# Substitutions in a nanobody designed against a histidine triad protein

The target is a histidine triad nucleotide-binding protein from Chloroflexota: MTKTSCILCEVAHGRAPGKIHYEDNDIAVFDNVLDWAPIMILFVPKEHISQKQLWQNKDLFHKISTLAVDIGNDICPDGFRLLSNFGSDGLQTQDHAHLHLLGGKRLGFYLNF

The starting binder is a 118-residue nanobody (VHH): QVQLQESGGGLVQAGGSLRLSCAASAAISRFYYVGWYRQAPGKERAAAAAAFGDGDTWAADSVKGRFTISRDNAKNTVYLQMNSLKPEDTAVYYCAALTSLDNGKLYWGQGTQVTVSS

Folding the sequences together gives this model.
């Protein structure tokens, strides 16, 4: 199921602009741009599902996480960070599940209280 | 706040050409993309074409081969060259700029009417 108001759905199905690195029937992988890190990549299930649904889907999460480690090892051989945000305190801004890969520099500490 | 100013809309005969401009208040390279969406009467707003921050371009299947997007980085401006126009291209065309796919913001221009008569 896709939603027309969801930017990740639109990119994953080719209806909105996105720089695609990889796709198959289940997953689309494309660039993001934020000031978090020089390399930023999103791993996105094509179906509009929540973060919880993705992380609790044994086969799909294994597929996405394995692909993320493979790409991370290839493009960020000195290290990278994988993350997902859950809820407003976790800074989640998109309901559509996605896994971030961050790299391309020495990454900072996680929190600043 | 990003501001987007469109120009170049108007009335054109089928088979004709039109060029839209979108001037952004910030460098194009700072965005994930700057591009164009369109909304035809009775339809949902849909992406038409975009230029990415690194210079690559994207176009929807319905306009590939007919619409070409280009940019002038010195003027922070993106152009949409529309050729071989058809009546079904009639729509309000909105400039749109996206800062990032996640944790970003989508900015919109005010829109410019393109009318293609048969």
């Amino acid at each position: 199921m896709t939603k027309t108001s969801c930017i990740l759905c639109e990119v994953a199905h080719g209806r909105a602009p996105g720089k695609i690195h990889y796709e198959d029937n289940d997953i689309a992988v494309f660039d993001n741009v934020l000031d978090w890190a020089p390399i930023m990549i999103l791993f996105v299930p094509k179906e509009h599902i929540s973060q919880k649904q993705l992380w609790q889907n044994k086969d799909l999460f294994h597929k996405i996480s394995t692909l993320a480690v493979d790409i991370g090892n290839d493009i960020c051989p000195d290290g990278f960070r994988l993350l997902s945000n859950f809820g407003s305190d976790g800074l989640q801004t998109q309901d559509h599940a996605h896994l971030h890969l961050l790299g391309g520099k020495r990454l900072g500490f996680y929190l600043n209280f | 706040q990003v501001q987007l100013q469109e120009s170049g809309g108007g009335l054109v005969q089928a088979g004709g050409s039109l060029r839209l401009s979108c001037a952004a208040s910030a460098a194009i390279s700072r965005f994930y993309y700057v591009g164009w969406y369109r909304q035809a009467p009775g339809k949902e707003r849909a992406a038409a074409a975009a230029a990415f921050g690194d210079g690559d371009t994207w176009a929807a299947d319905s306009v590939k081969g007919r619409f070409t997007i280009s940019r002038d980085n010195a003027k922070n401006t993106v152009y949409l060259q529309m050729n071989s126009l058809k009546p079904e291209d009639t729509a309000v065309y909105y400039c749109a700029a996206l800062t990032s796919l996640d944790n970003g913001k989508l900015y919109w221009g005010q829109g410019t009417q393109v009318t293609v008569s048969s």

Residues are numbered sequentially along each chain, without an antibody numbering scheme. All structures and outcomes here are computed, and none has been confirmed by experiment.

The site has two adjoining parts. The first is a target loop running from Arg15 to Lys19. Binder Tyr33 of CDR1 and Ala50, Phe52 and Trp58 of CDR2 gather around its Pro17, while binder Asp54 and Asp56 form salt bridges with its Lys19. The second part receives CDR3: binder Leu101 lies against target Phe30, Asn32 and Leu42, and its neighbours reach target Leu34, Thr93, His98 and His100. Binder Tyr32 links the two parts, hydrogen bonding to the backbone of target Lys19 and Asp31.

Each round modifies the incumbent, the best design so far, and is compared with it. Substitutions always refer to the binder.

## Round 1: Asp54 to Gln, Asp102 to Ser

Where Asp54 becomes Gln and Asp102 becomes Ser, predicted affinity slips. In CDR2, neutral Gln54 offers target Lys19 a hydrogen bond in place of a salt bridge. In CDR3, Ser102 gives up target His98 and His100 and instead hydrogen bonds to target Asn32 and, through the backbone, Thr93. Binder Asn103 also leaves Thr93. The new bonds apparently do not repay these losses, and the starting design remains the incumbent.

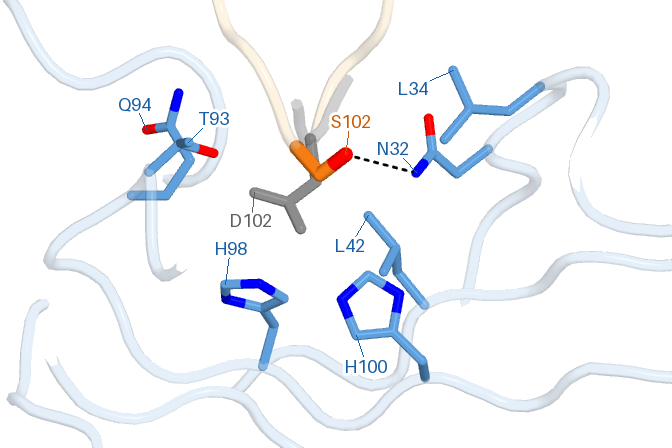
Asp102 to Ser near target Asn32, Thr93, His98 and His100, with the old side chain in gray, the new one in orange and target residues in blue. Throughout, dashed lines are the polar contacts of just the one model drawn; the discussion ignores those that don't recur across predictions.

## Round 2: Asp54 to Glu, Leu101 to Met, Asn103 to Ala

When Asp54 to Glu, Leu101 to Met and Asn103 to Ala are applied, binding is expected to weaken. Glu54 keeps the charge but has no lasting contact with target Lys19, suggesting that side-chain length matters too. Flexible Met101 retains the leucine's partners and extends to target Leu8 and Val11, while Ala103 only grazes target Thr93. Despite other new contacts, including a backbone hydrogen bond between binder Asp102 and target Gln94, the variant is set aside.

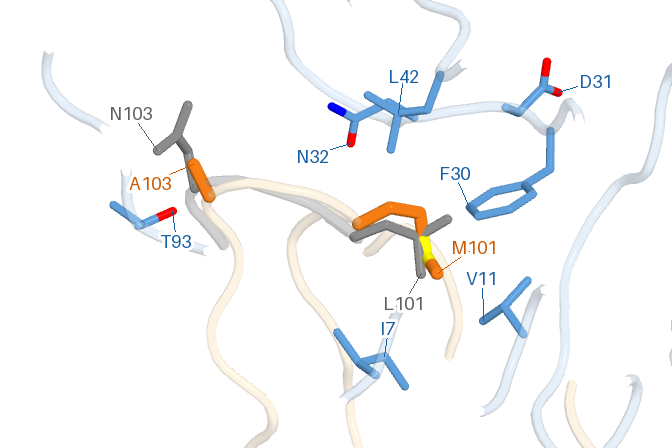
Leu101 to Met and Asn103 to Ala, with target Val11, Phe30, Asn32, Leu42 and Thr93.

## Round 3: Tyr33 to Asp, Asp54 to Ala, Trp58 to Tyr

The mutant with Tyr33 to Asp, Asp54 to Ala and Trp58 to Tyr looks like a large step backward in the model. It has no reliable placement on the target, so only the former contacts can guide interpretation. Proline packs well against aromatic faces, and this variant removes one ring beside target Pro17 and shrinks another. It also deletes a charge that pairs with target Lys19. The incumbent stands.

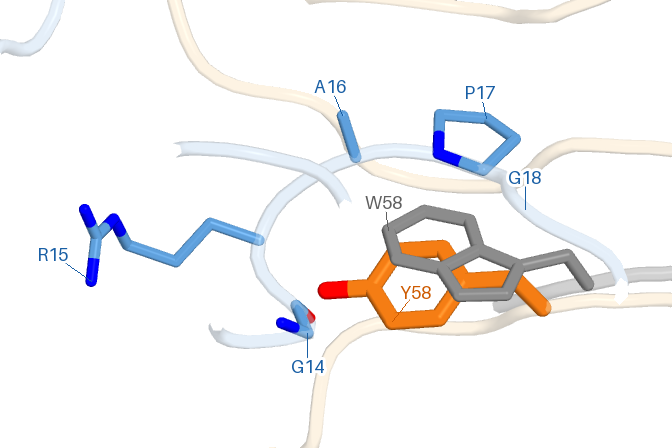
Trp58 to Tyr beside target Arg15, Ala16 and Pro17, with the variant superposed on the earlier design's pose.

## Round 4: Tyr32 to Asp, Tyr33 to Lys, Asp102 to Ser

With Tyr32 changed to Asp, Tyr33 to Lys and Asp102 to Ser, computed affinity falls sharply, and the variant is dropped. The binding mode becomes uncertain. Ser102 still allowed a defined complex in round 1, so suspicion falls on CDR1, where charged side chains replace rings that cover target Pro17, Gly18 and Val33.

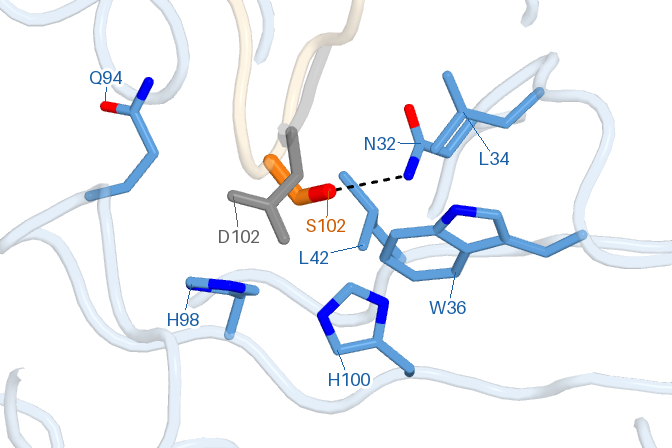
Asp102 to Ser among target Asn32, Leu34, Gln94, His98 and His100.

## Round 5: Tyr32 to Phe, Tyr33 to Leu

Once Tyr32 to Phe and Tyr33 to Leu are introduced, the predicted interaction weakens. Phe32 still rests on target Asp31 and Val33, but without a hydroxyl it loses the hydrogen bonds to the backbone of target Lys19 and Asp31, and it no longer packs against Gly18 or Asn32. Leu33 stays on target Pro17, and binder Leu101 picks up target Val11. Hydrophobic side chains seem sufficient to hold the pose, but not to match the tyrosines, which are retained.

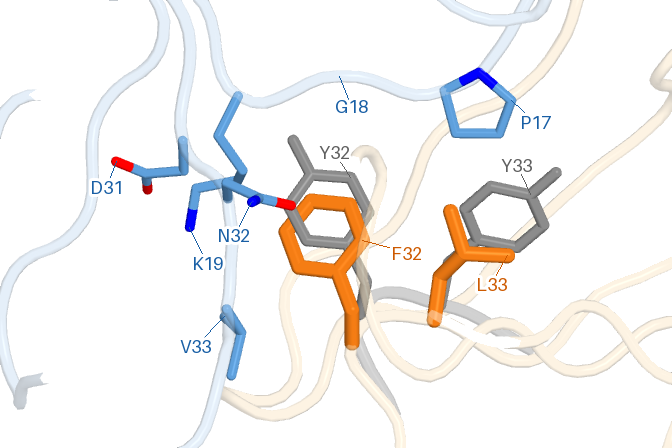
Tyr32 to Phe and Tyr33 to Leu, with target Pro17, Lys19, Asp31 and Val33.

## Round 6: Tyr32 to Ala, Trp58 to Tyr

The Tyr32 to Ala, Trp58 to Tyr mutant is predicted to be much poorer. No dependable complex emerges. Alanine removes the ring and hydroxyl that link the two parts of the site, and tyrosine offers less surface than tryptophan to target Arg15, Ala16 and Pro17. The effects cannot be separated, and neither substitution is kept.

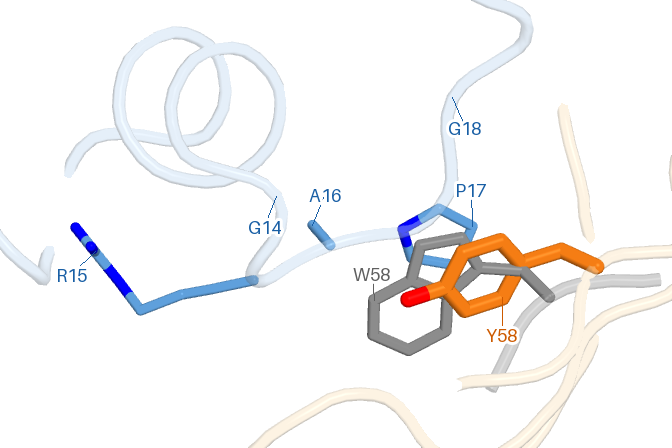
Trp58 to Tyr alongside target Arg15, Ala16 and Pro17.

## Round 7: Tyr33 to Arg, Phe52 to Ile

Where Tyr33 becomes Arg and Phe52 becomes Ile, modelled affinity drops steeply. The variant cannot be placed with confidence. Both original rings touch target Pro17, and Phe52 continues along Gly18 and Lys19. A flexible cation and a branched aliphatic group probably cannot reproduce those flat surfaces. The incumbent is unchanged.

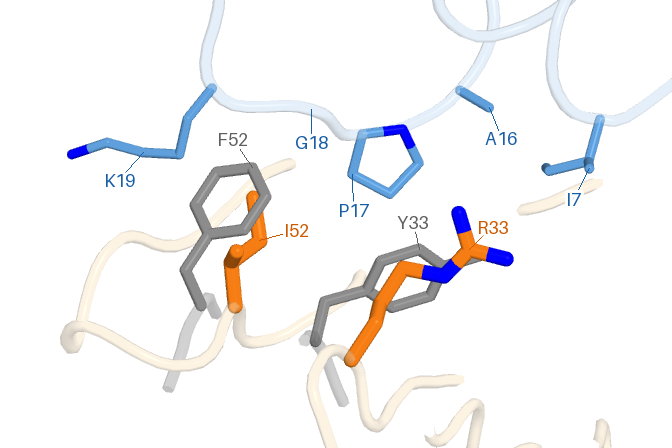
Phe52 to Ile and Tyr33 to Arg around target Pro17, Gly18 and Lys19.

## Round 8: Ala50 to Tyr, Asp54 to Trp

When Ala50 to Tyr and Asp54 to Trp are applied, binding should weaken greatly, according to the prediction. The pose is again unresolved. Ala50 already touches target Pro17, so a tyrosine may lack room there, while Trp54 cannot form a salt bridge with target Lys19. Added aromatic bulk is evidently no general remedy, and the pair is discarded.

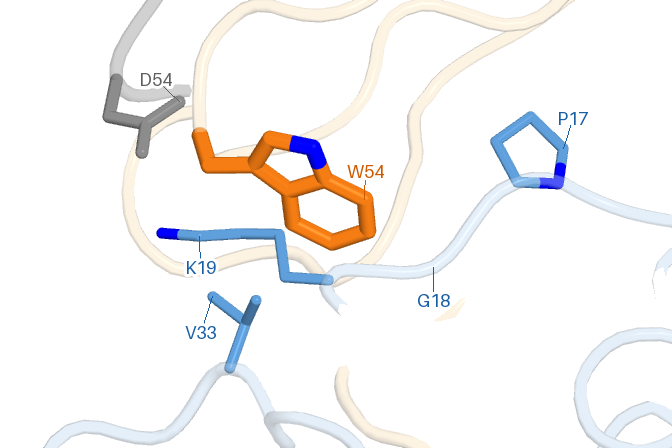
Asp54 to Trp near target Pro17, Gly18 and Lys19.

## Round 9: Tyr32 to Arg, Asp54 to Lys, Ser100 to Asp

The variant carrying Tyr32 to Arg, Asp54 to Lys and Ser100 to Asp looks far weaker by computation. Its orientation on the target is uncertain. Lys54 would turn attraction to target Lys19 into repulsion, Asp100 would put a charge against hydrophobic target Leu34, and Arg32 removes the linking tyrosine. Any of these could contribute, and none is carried forward.

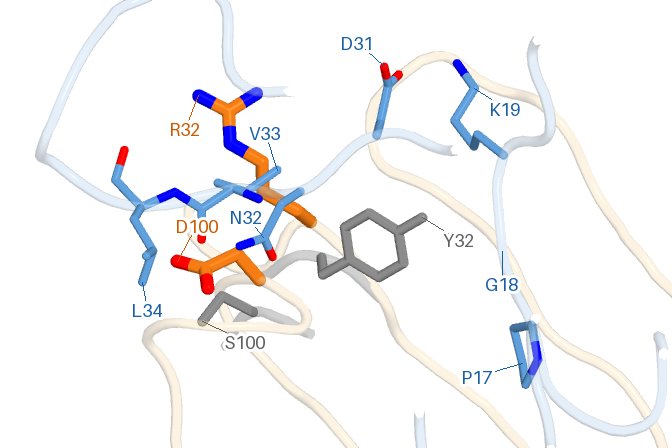
Tyr32 to Arg and Ser100 to Asp near target Lys19, Asp31, Val33 and Leu34, with the variant overlaid on the earlier design's pose.

## Round 10: Tyr33 to Asn, Phe52 to Leu, Asp56 to Glu

With Tyr33 changed to Asn, Phe52 to Leu and Asp56 to Glu, predicted affinity declines markedly. No trustworthy arrangement is found. As in round 7, the rings at positions 33 and 52 are lost from target Pro17 together, which may be explanation enough. The effect of lengthening the acid beside target Lys19 remains unknown. The starting design is still the incumbent.

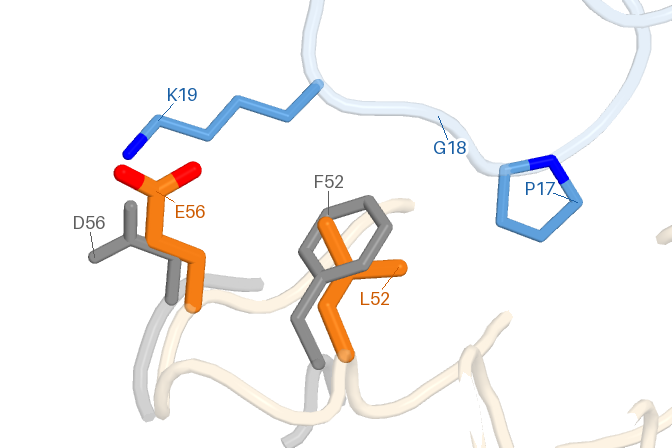
Phe52 to Leu and Asp56 to Glu, with target Pro17, Gly18 and Lys19.

## Round 11: Ser100 to Asn, Asn103 to Ser

Once Ser100 to Asn and Asn103 to Ser are introduced, the modelled interaction strengthens. Asn100 packs against target Leu34 as the serine did, and the smaller Ser103 only brushes target Thr93 and Gln94. Between them, binder Asp102 loses its hydrogen bond to target His100 but gains contact with Leu34 and a backbone hydrogen bond to Gln94. CDR3 may be seated better overall, although the Gln94 bond also appeared in round 2 and cannot by itself explain the gain. This variant becomes the incumbent.

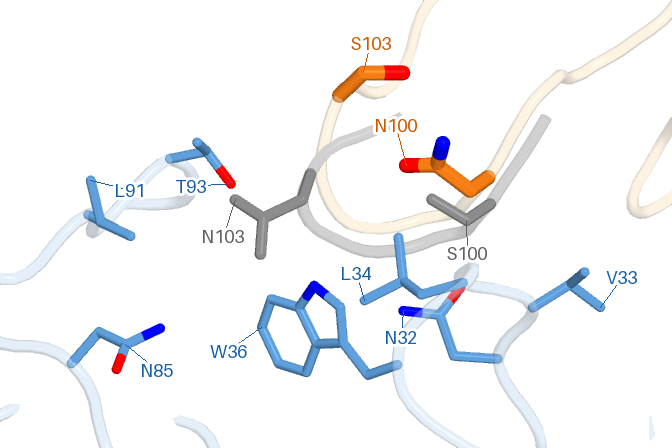
Ser100 to Asn and Asn103 to Ser near target Val33, Leu34 and Thr93.

## Round 12: Phe52 to Glu, Trp58 to Met

The Phe52 to Glu, Trp58 to Met mutant looks like a major setback in the prediction. It yields no well-defined complex. Glu52 might in principle pair with target Lys19, but the substitutions remove aromatic cover from the whole target stretch between Arg15 and Lys19. An extra charge and a flexible thioether seem poor compensation, so the round 11 design stays.

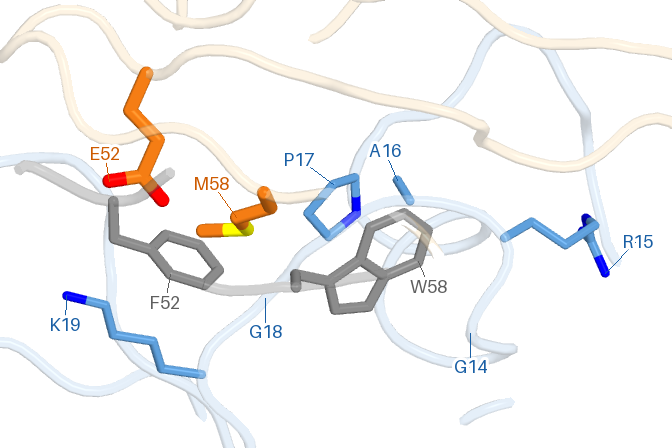
Trp58 to Met and Phe52 to Glu along target Arg15 to Lys19.

## Round 13: Tyr32 to Arg, Leu101 to Asp

Where Tyr32 becomes Arg and Leu101 becomes Asp, computed affinity falls a long way. The binder shifts on the target. Arg32 touches target Val33 and hydrogen bonds to the backbone of target Asn32, replacing the tyrosine's bonds to Lys19 and Asp31. Asp101 leaves target Phe30 and Leu42, probably because burying a carboxylate there is costly, and binder Asn100 and Asp102 lose contacts as well. A new hydrogen bond from framework Glu44 to target Thr4 does not rescue the variant, which is rejected.

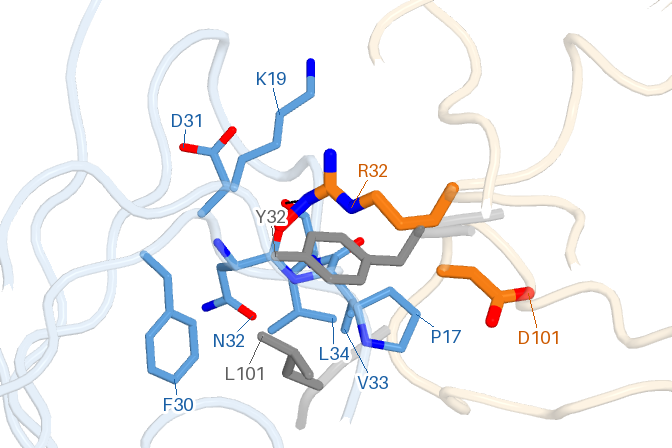
Tyr32 to Arg and Leu101 to Asp, with target Lys19, Phe30, Asp31, Asn32 and Val33.

## Round 14: Phe52 to Gln, Trp58 to Asn

When Phe52 to Gln and Trp58 to Asn are applied, binding is expected to weaken severely. The model cannot settle on a pose. These neutral amides fare like the replacements in round 12, which points to the missing rings around target Pro17 more than to an unwelcome charge. The incumbent is retained.

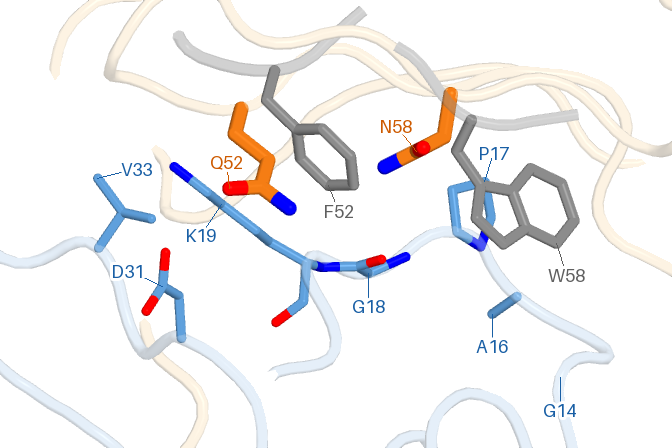
Trp58 to Asn and Phe52 to Gln beside target Ala16, Pro17, Gly18 and Lys19.

## Round 15: Phe52 to Trp, Ser103 to Arg

The Phe52 to Trp, Ser103 to Arg mutant appears much worse in the model. Trp52 still covers target Pro17, Gly18 and Lys19, but the binder moves, and its Tyr32 loses target Gly18 and the hydrogen bonds to the backbone of Lys19 and Asp31. Arg103 lies away from target Thr93 and Gln94, making only glancing contact with Val33, Leu34 and Asp35. Either larger side chain could be displacing the binder, and neither is adopted.

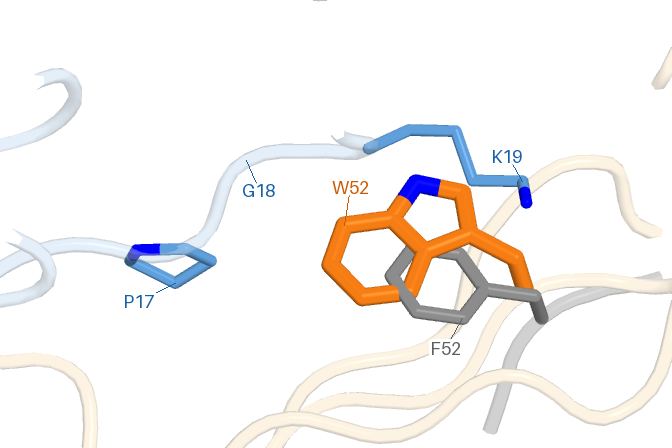
Phe52 to Trp at target Pro17, Gly18 and Lys19, with the earlier binder superposed on the new pose.

## Round 16: Tyr33 to Trp, Phe52 to Tyr, Thr99 to Arg

With Tyr33 changed to Trp, Phe52 to Tyr and Thr99 to Arg, predicted affinity climbs. Trp33 keeps the packing on target Pro17 and adds a hydrogen bond to its backbone. Tyr52 preserves the phenylalanine's contacts and hydrogen bonds to the backbone of target Gly18. Rings bearing a donor plausibly suit this loop because they can both cover it and satisfy its carbonyls.

Arg99 has no persistent partner, whereas the threonine grazed target Val33, so its role is unclear. Binder Leu101 gains target Leu8, and binder Tyr32 loses packing on target Gly18 and Asn32. All three substitutions pass into the new incumbent, with their individual shares unresolved.

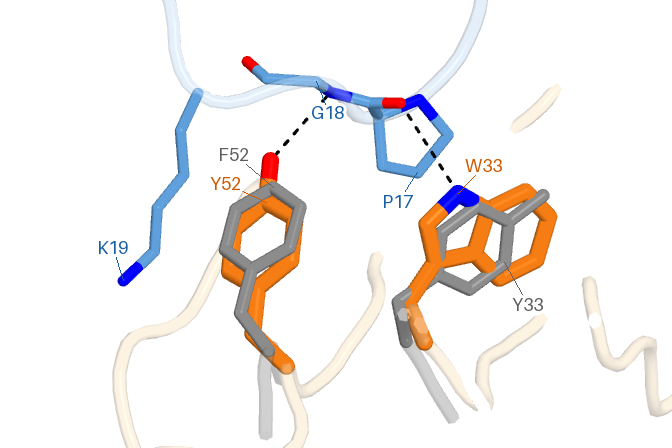
Phe52 to Tyr and Tyr33 to Trp against target Pro17, Gly18 and Lys19.

## Round 17: Ser29 to Thr, Asn100 to Ser, Leu106 to Glu

Once Ser29 to Thr, Asn100 to Ser and Leu106 to Glu are introduced, the computed interaction weakens. Position 29 stays clear of the target, Ser100 still meets target Leu34, and Glu106 skims target Ile7. The losses lie elsewhere: binder Trp33 gives up its hydrogen bond to target Pro17, and binder Leu101 leaves target Ile7 and Leu8, although binder Asp102 gains packing on target His100. The contacts do not reveal which substitution is responsible. The incumbent holds.

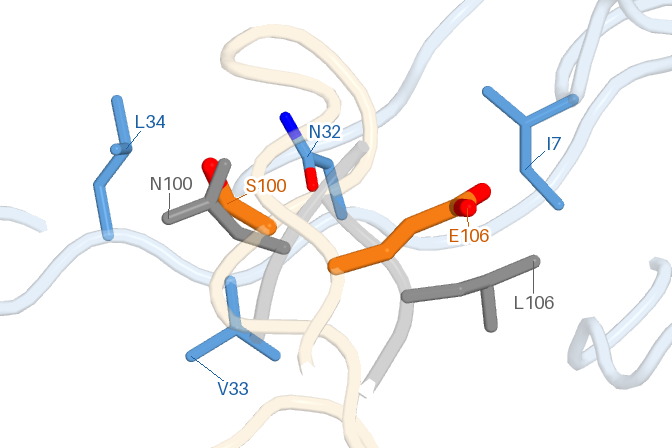
Asn100 to Ser and Leu106 to Glu, with target Ile7, Asn32, Val33 and Leu34.

## The final design

The best design overall is that of round 16: QVQLQESGGGLVQAGGSLRLSCAASAAISRFYWVGWYRQAPGKERAAAAAAYGDGDTWAADSVKGRFTISRDNAKNTVYLQMNSLKPEDTAVYYCAALRNLDSGKLYWGQGTQVTVSS

It differs from the start by Tyr33 to Trp, Phe52 to Tyr, Thr99 to Arg, Ser100 to Asn and Asn103 to Ser. Its interface is modelled with confidence, and it is predicted to bind far better than the starting nanobody.

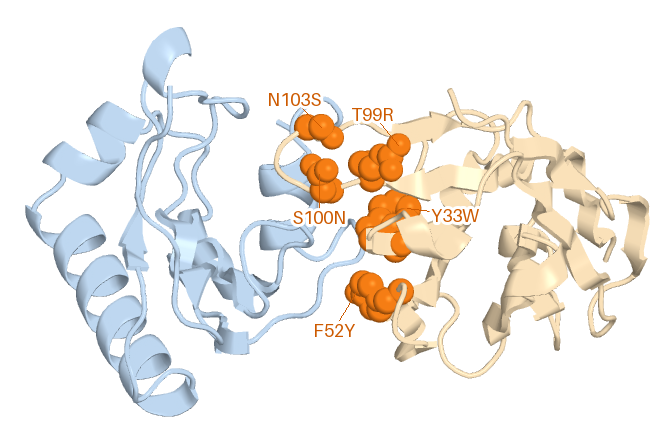
The final complex, with the target in pale blue, the binder in pale orange and side chains that differ from the start as orange spheres.

## What this target wants from a binder

The predictions favor an aromatic enclosure around target Pro17: Trp33 and Tyr52 to pack on the loop and hydrogen bond to its backbone, Trp58 to cover target Arg15 to Pro17, and a small Ala50. They also favor Tyr32, whose hydroxyl reaches the target backbone at Lys19 and Asp31, and short acids at binder positions 54 and 56 for target Lys19.

In CDR3, the predictions favor a hydrophobic side chain at position 101, where leucine meets target Ile7, Leu8, Phe30 and Leu42. Compact polar neighbours (Asn100, Asp102 and Ser103) complete the contacts with target Asn32, Leu34, Thr93 and Gln94.

Changes to avoid are removing the rings at binder positions 32, 33, 52 and 58, replacing Asp54, charging position 101, and adding bulk at positions 50 or 103. Tryptophan at position 52 is also suspect. Because every round combines substitutions, these preferences are inferred from groups of changes and are least certain where a position was varied only once.